Shaping an antibody interface on a Paenibacillus regulator

A tyrosine on a helix was the only aromatic residue in the site studied here, on a predicted transcriptional regulator from Paenibacillus. Around it lay acidic side chains, a largely nonpolar patch and the protein's N-terminal loop.

The target sequence was: MGMTVIKTMGELIQDTRRALDITLTQLSEMSGIPKGTISKIEKGDVKRPEFETIRPLAMVLKIPLETLIDYYIETGLLINQQNTI

The starting antibody Fv was: VH: QVQLVQSGAEVKKPGASVKVSCKASGYDIRFVPMHWVRQAPGQGLEWMGYIHPIFRDIKYNEKFKGKATMTSDTSASTAYMELSSLRSDDTAVYYCARSIRPRQLPLAYWGQGTTVTVSS VL: DIVMTQSPSTLSASVGDRVTITCKASQSISKYLAWYQQKPGKAPKLLISDASKLQSGVPSRFSGSGSGTEFTLTISSLQPDDFATYFCQQALRPPLTFGQGTKLEIK

All structures and outcomes below reflect a computational prediction of the interface, and none was measured in a laboratory. Residues are numbered sequentially along each chain, not by an antibody convention. Each candidate was made from the current lead, the best design up to that point, and compared with it.

Heavy-chain Arg103Gly, in CDR-H3, was expected to be a stronger binder than the starting design. The arginine had lain against target Asp70, Tyr71 and Glu74 and formed hydrogen bonds with Thr4, Lys7 and Asp70, whereas glycine only grazed Met3, Ile6 and Glu74. Heavy-chain Tyr50 and His52 lost contacts with the target's N-terminal loop, but His52 and the heavy-chain Phe31 backbone gained hydrogen bonds to target Tyr71. Removing the long side chain may have let these loops settle around the tyrosine. The swap was kept.

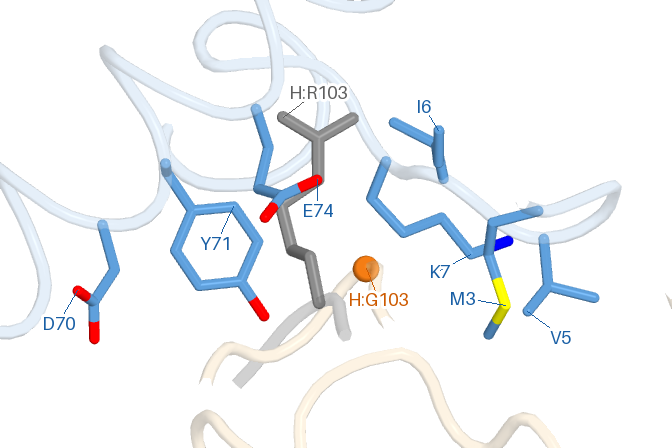
Heavy-chain Arg103Gly, with the old side chain in gray, the new residue in orange and target residues including Asp70, Tyr71 and Glu74 in blue. Here and below, any dashes link polar atoms that lie close in one sampled model; the discussion ignores those that don't recur across predictions.

Heavy-chain Phe55Glu, in CDR-H2, left predicted binding about the same. The ring had rested against target Lys7, Glu11, Leu12, Asp15 and Tyr71. Glutamate instead met Ile6 and Lys7 and hydrogen-bonded to Lys7 and Tyr71, so polar contacts may have compensated for lost packing. The current lead stood.

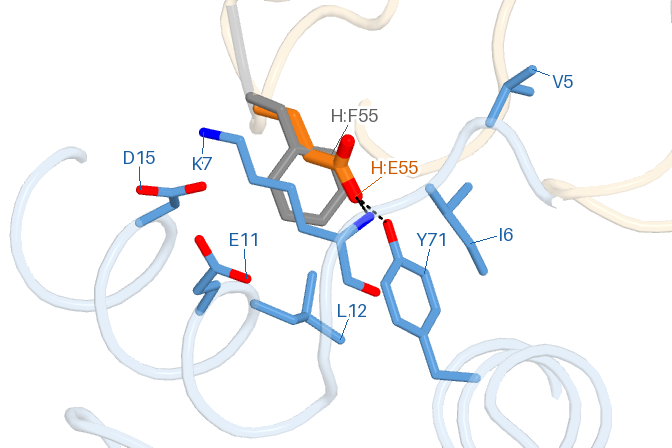
Heavy-chain Phe55Glu beside target Ile6, Lys7, Leu12 and Tyr71.

With heavy-chain Tyr50Asp, also in CDR-H2, the candidate was expected to be a far weaker binder and was dropped. Tyrosine had packed against target Val5, and a short, charged side chain is plausibly a poor partner for valine. The variant could not be placed reliably on the target, so its contacts were unknown.

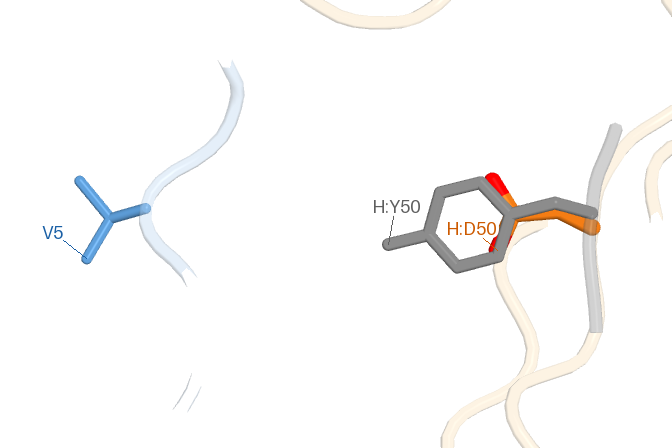
Heavy-chain Tyr50Asp with target Val5.

Light-chain Arg93His, in CDR-L3, was expected to give a weaker binder and was set aside. Neither residue held a steady contact with the target, and a new contact between heavy-chain Leu105 and target Gly2 did not explain the decline.

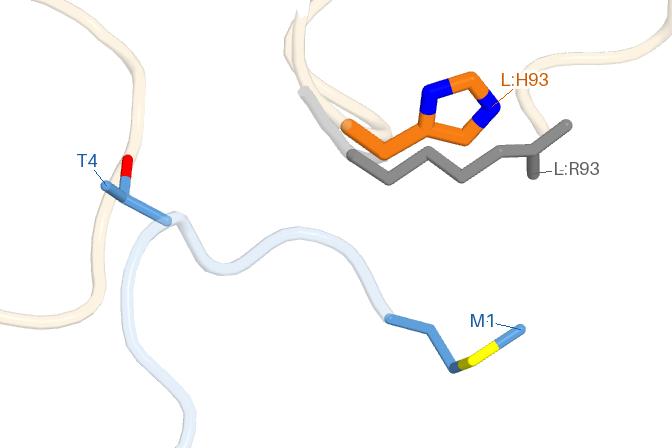
Light-chain Arg93His near target Met1 and Thr4.

A weaker binder was the expectation for heavy-chain Leu105Val, in CDR-H3. Valine packed against target Met3, which leucine had only brushed, so the contacts offered no clear reason for the result. Leucine stayed.

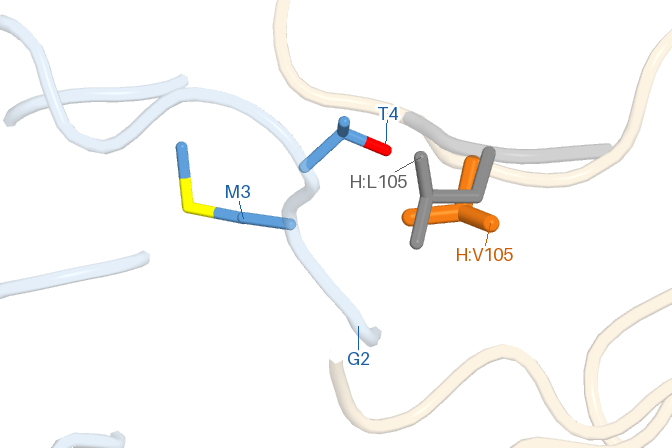
Heavy-chain Leu105Val beside target Gly2, Met3 and Thr4.

Light-chain Lys31Asn, in CDR-L1, was expected to be a stronger binder and became the current lead. The swap removed a positive charge, but neither side chain steadily touched the target, and heavy-chain Tyr50 lost its contact with target Val5. The contacts left this gain unexplained.

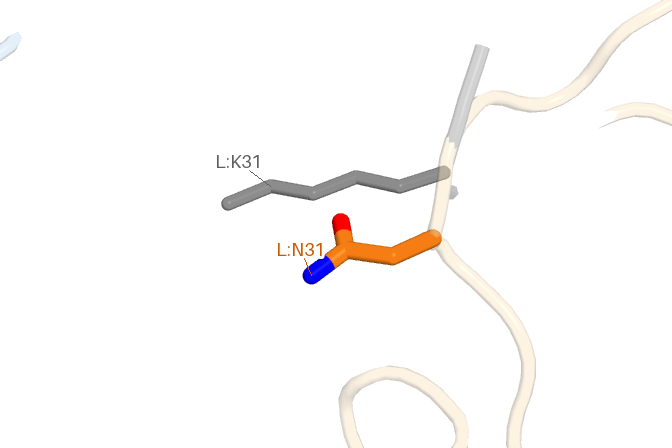
Light-chain Lys31Asn, with no target residue close enough to be drawn.

The candidate carrying heavy-chain Val32Tyr, in CDR-H1, was expected to be a stronger binder. Valine had made no lasting contact, whereas tyrosine lay against target Thr67 and hydrogen-bonded to Thr67 and Asp70. Nearby, heavy-chain Asp28 came to rest on target Pro64. The longer side chain probably spanned a gap, bringing a hydroxyl to the polar face of the helix. This swap was carried forward.

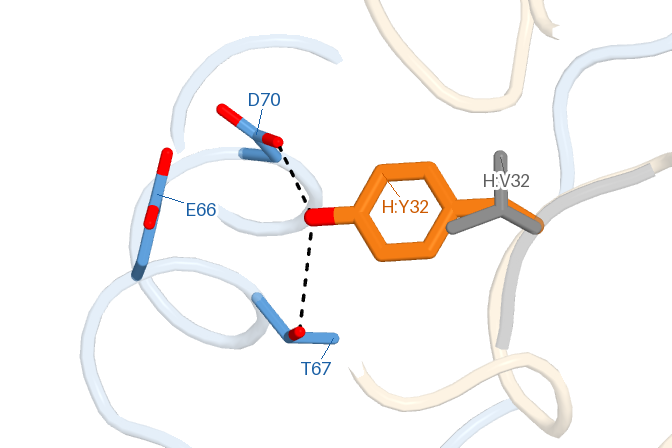
Heavy-chain Val32Tyr beside target Glu66, Thr67 and Asp70.

Heavy-chain Gly103Pro was expected to make a far weaker binder. In the current lead, the glycine backbone had come to form a hydrogen bond with target Glu74. Proline merely packed there, and although heavy-chain Gln104 picked up a bond to Glu74, heavy-chain Pro102 parted from target Asp70. Proline has no amide hydrogen and restricts the backbone, so it may have prevented a loop shape open to glycine. The swap was discarded.

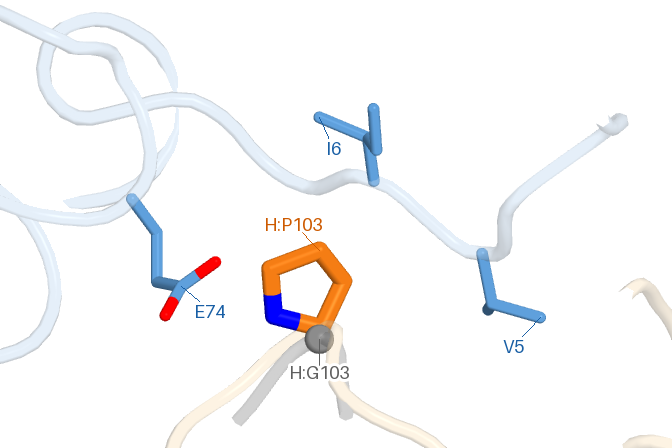
Heavy-chain Gly103Pro with target Val5, Ile6 and Glu74.

Light-chain Tyr32Ser, in CDR-L1, was expected to bind about as well as the current lead and was not adopted. Glancing contacts with target Met1 and Gln81 gave way to a hydrogen bond with the Met1 backbone, an exchange that seemed to matter little.

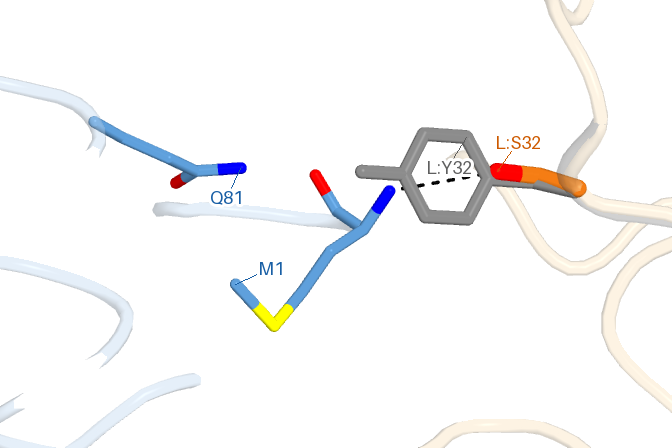
Light-chain Tyr32Ser near target Met1 and Gln81.

Heavy-chain Ile54Leu, in CDR-H2, yielded what was expected to be a weaker binder. Isoleucine had sat against target Thr16, while leucine shifted to Leu12 and Asp15. Because these side chains match in size and differ in branching, shape was the likely cause. Isoleucine was retained.

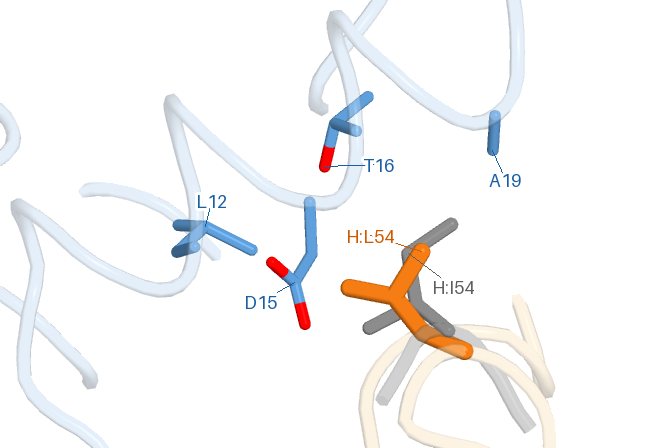
Heavy-chain Ile54Leu beside target Leu12, Asp15, Thr16 and Ala19.

For light-chain Leu92Phe, in CDR-L3, predicted binding was essentially unchanged. Leucine had skimmed target Met1 and Gly2, whereas phenylalanine packed against Met1 and made a backbone-to-backbone hydrogen bond with Gly2. Chain ends are often mobile, which may be why the closer contact earned nothing. The swap was left out.

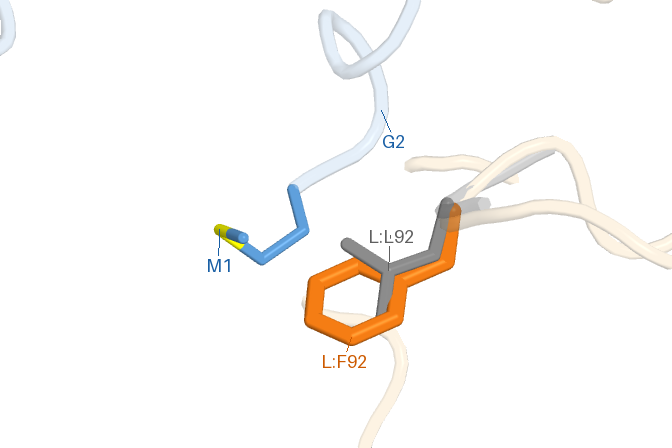
Light-chain Leu92Phe with target Met1 and Gly2.

Light-chain Arg93Gly was expected to be a comparable binder, and the current lead stood. Only a faint contact with target Thr4 disappeared. Arginine thus seemed dispensable, and its loss alone was unlikely to explain the earlier histidine result.

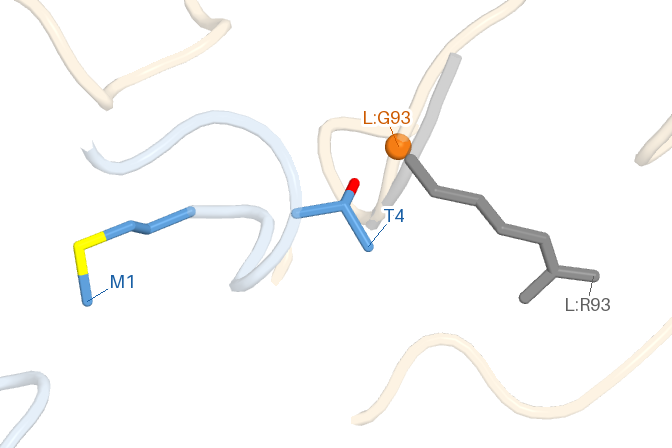
Light-chain Arg93Gly near target Met1 and Thr4.

Heavy-chain Gly103Arg, which restored the starting residue, was expected to be a far weaker binder. Arginine recovered its broad contacts, including those with target Thr4, Lys7, Asp70 and Tyr71. Meanwhile, heavy-chain Asp28 left target Pro64, and heavy-chain Phe31 and Tyr32 lost their hydrogen bonds to target Tyr71 and Thr67, respectively. A residue rich in contacts of its own apparently came at the expense of CDR-H1. Glycine stayed.

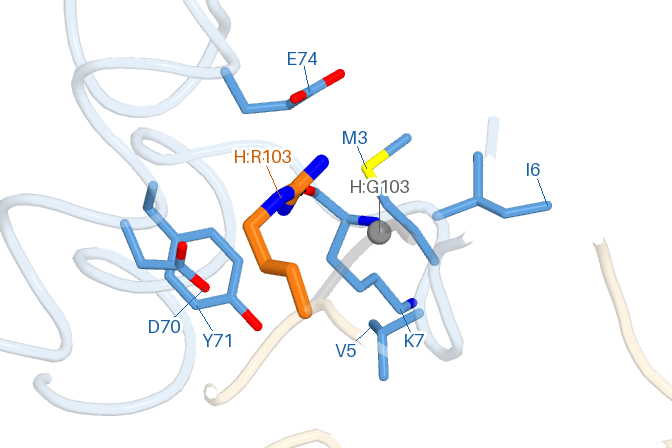
Heavy-chain Gly103Arg among target Met3, Lys7, Asp70, Tyr71 and Glu74.

With heavy-chain Phe55Ile, a far weaker binder was expected, and the swap was rejected. Isoleucine kept the contact with target Lys7 but lost Glu11, Leu12, Asp15 and Tyr71, and heavy-chain Pro102 came away from target Asp70. Since glutamate had been tolerated in an earlier lead, reach toward Tyr71 or compensating hydrogen bonds seemed to matter more than hydrophobicity alone.

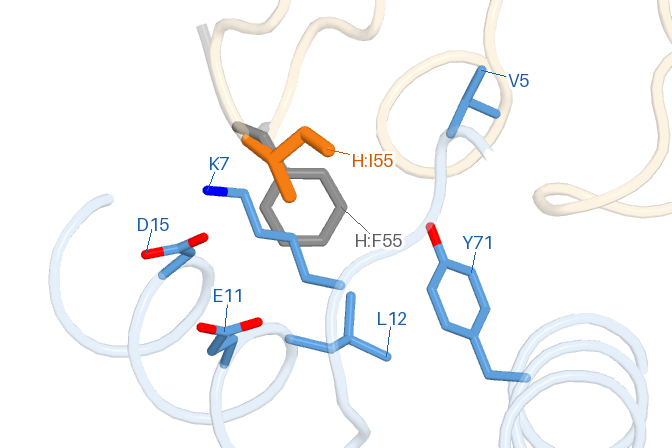
Heavy-chain Phe55Ile beside target Lys7, Glu11, Leu12, Asp15 and Tyr71.

Heavy-chain Phe31Ile, in CDR-H1, was expected to be a far weaker binder. Phenylalanine had nestled among target Leu12, Thr16, Ile63, Pro64 and Thr67, with its backbone bonded to Tyr71. The smaller, branched isoleucine perhaps could not fill this patch, although no dependable model of the complex emerged to show it. Phenylalanine remained.

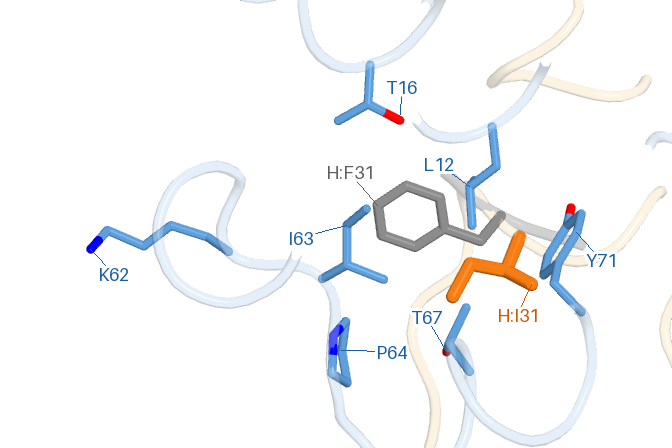
Heavy-chain Phe31Ile, laid onto the earlier design's pose, with target Leu12, Thr16, Ile63, Pro64 and Thr67.

Light-chain Leu92Trp made no appreciable difference to predicted binding and was not kept. Like phenylalanine, tryptophan turned leucine's light touch into packing against target Met1 and a backbone hydrogen bond with Gly2. This again suggested that the tip of the target chain offered little to gain.

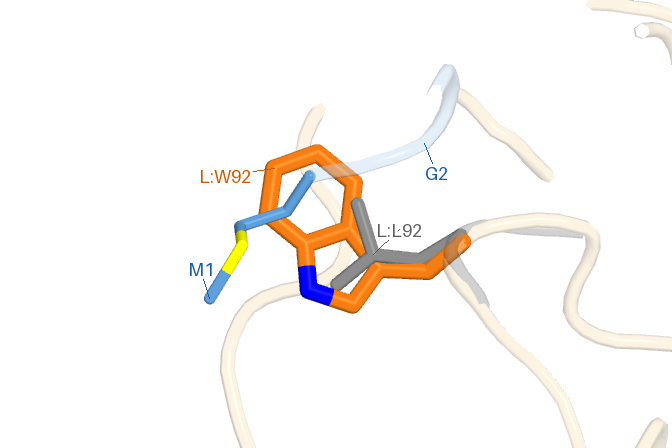
Light-chain Leu92Trp with target Met1 and Gly2.

The heavy-chain Tyr50Ile candidate was expected to be a weaker binder and was passed over. Tyrosine was back against target Val5 in the current lead, and isoleucine scarcely reached it. Heavy-chain Asp57 gained a salt bridge to target Lys7, but heavy-chain Asp28 lost target Pro64 and heavy-chain Gly103 lost its bond to target Glu74. Together with the larger penalty for aspartate, this suggested a preference for a large, uncharged side chain.

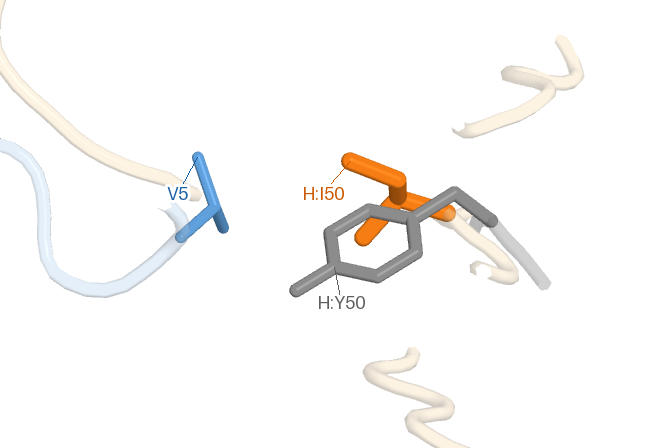
Heavy-chain Tyr50Ile with target Val5.

Heavy-chain Arg101Leu, in CDR-H3, was expected to produce a far weaker binder. Arginine had stretched along target Asp70, Ile73 and Glu74, forming a salt bridge with Asp70. Leucine packed against Asp70, Tyr71 and Glu74 without that bridge, and heavy-chain Pro102 lost its contact with Asp70. A nonpolar side chain was probably a poor match for this acidic surface, and arginine was retained.

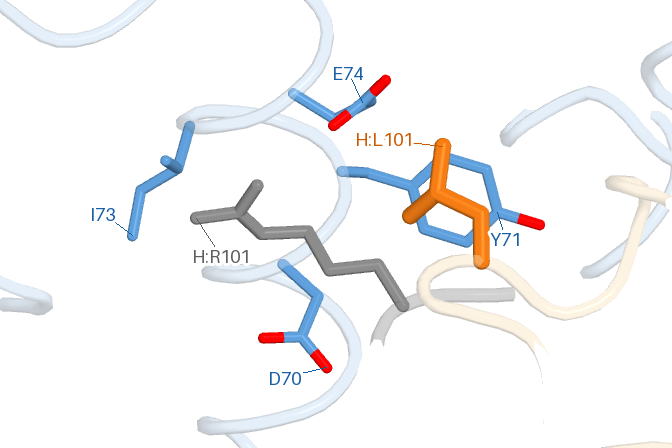
Heavy-chain Arg101Leu beside target Asp70, Tyr71, Ile73 and Glu74.

The best design overall combined heavy-chain Val32Tyr/Arg103Gly with light-chain Lys31Asn. It was expected to be a far stronger binder than the starting antibody, and its interface was modelled with confidence.

Its sequence was: VH: QVQLVQSGAEVKKPGASVKVSCKASGYDIRFYPMHWVRQAPGQGLEWMGYIHPIFRDIKYNEKFKGKATMTSDTSASTAYMELSSLRSDDTAVYYCARSIRPGQLPLAYWGQGTTVTVSS VL: DIVMTQSPSTLSASVGDRVTITCKASQSISNYLAWYQQKPGKAPKLLISDASKLQSGVPSRFSGSGSGTEFTLTISSLQPDDFATYFCQQALRPPLTFGQGTKLEIK

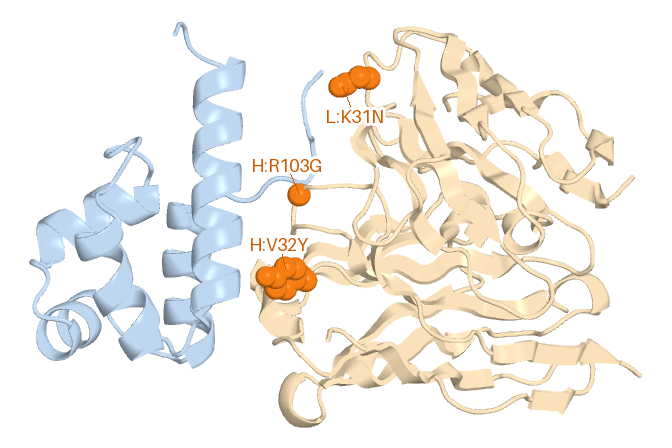
The whole final complex, with the target in pale blue, the binder in pale orange and the side chains that differ from the start as orange spheres.

The predictions favored an interface carried by the heavy chain. In CDR-H1, they preferred phenylalanine at position 31 for the patch around target Leu12 and Ile63, and tyrosine at 32 to reach target Thr67 and Asp70. In CDR-H2, they preferred tyrosine at 50 against target Val5, isoleucine at 54 against target Thr16, and a side chain at 55 that met both target Lys7 and Tyr71, as phenylalanine and glutamate did. In CDR-H3, they favored positively charged arginine at 101 opposite target Asp70, small and flexible glycine at 103, and leucine over valine at 105.

The same predictions argued against arginine or proline at heavy-chain 103, against isoleucine in place of the rings at heavy-chain 31, 50 and 55, and against aspartate at 50 or leucine at 101. On the light chain, asparagine at 31 was favored and histidine at 93 disfavored, for reasons the contacts did not reveal, while added contacts with the extreme N-terminus of the target brought no predicted benefit.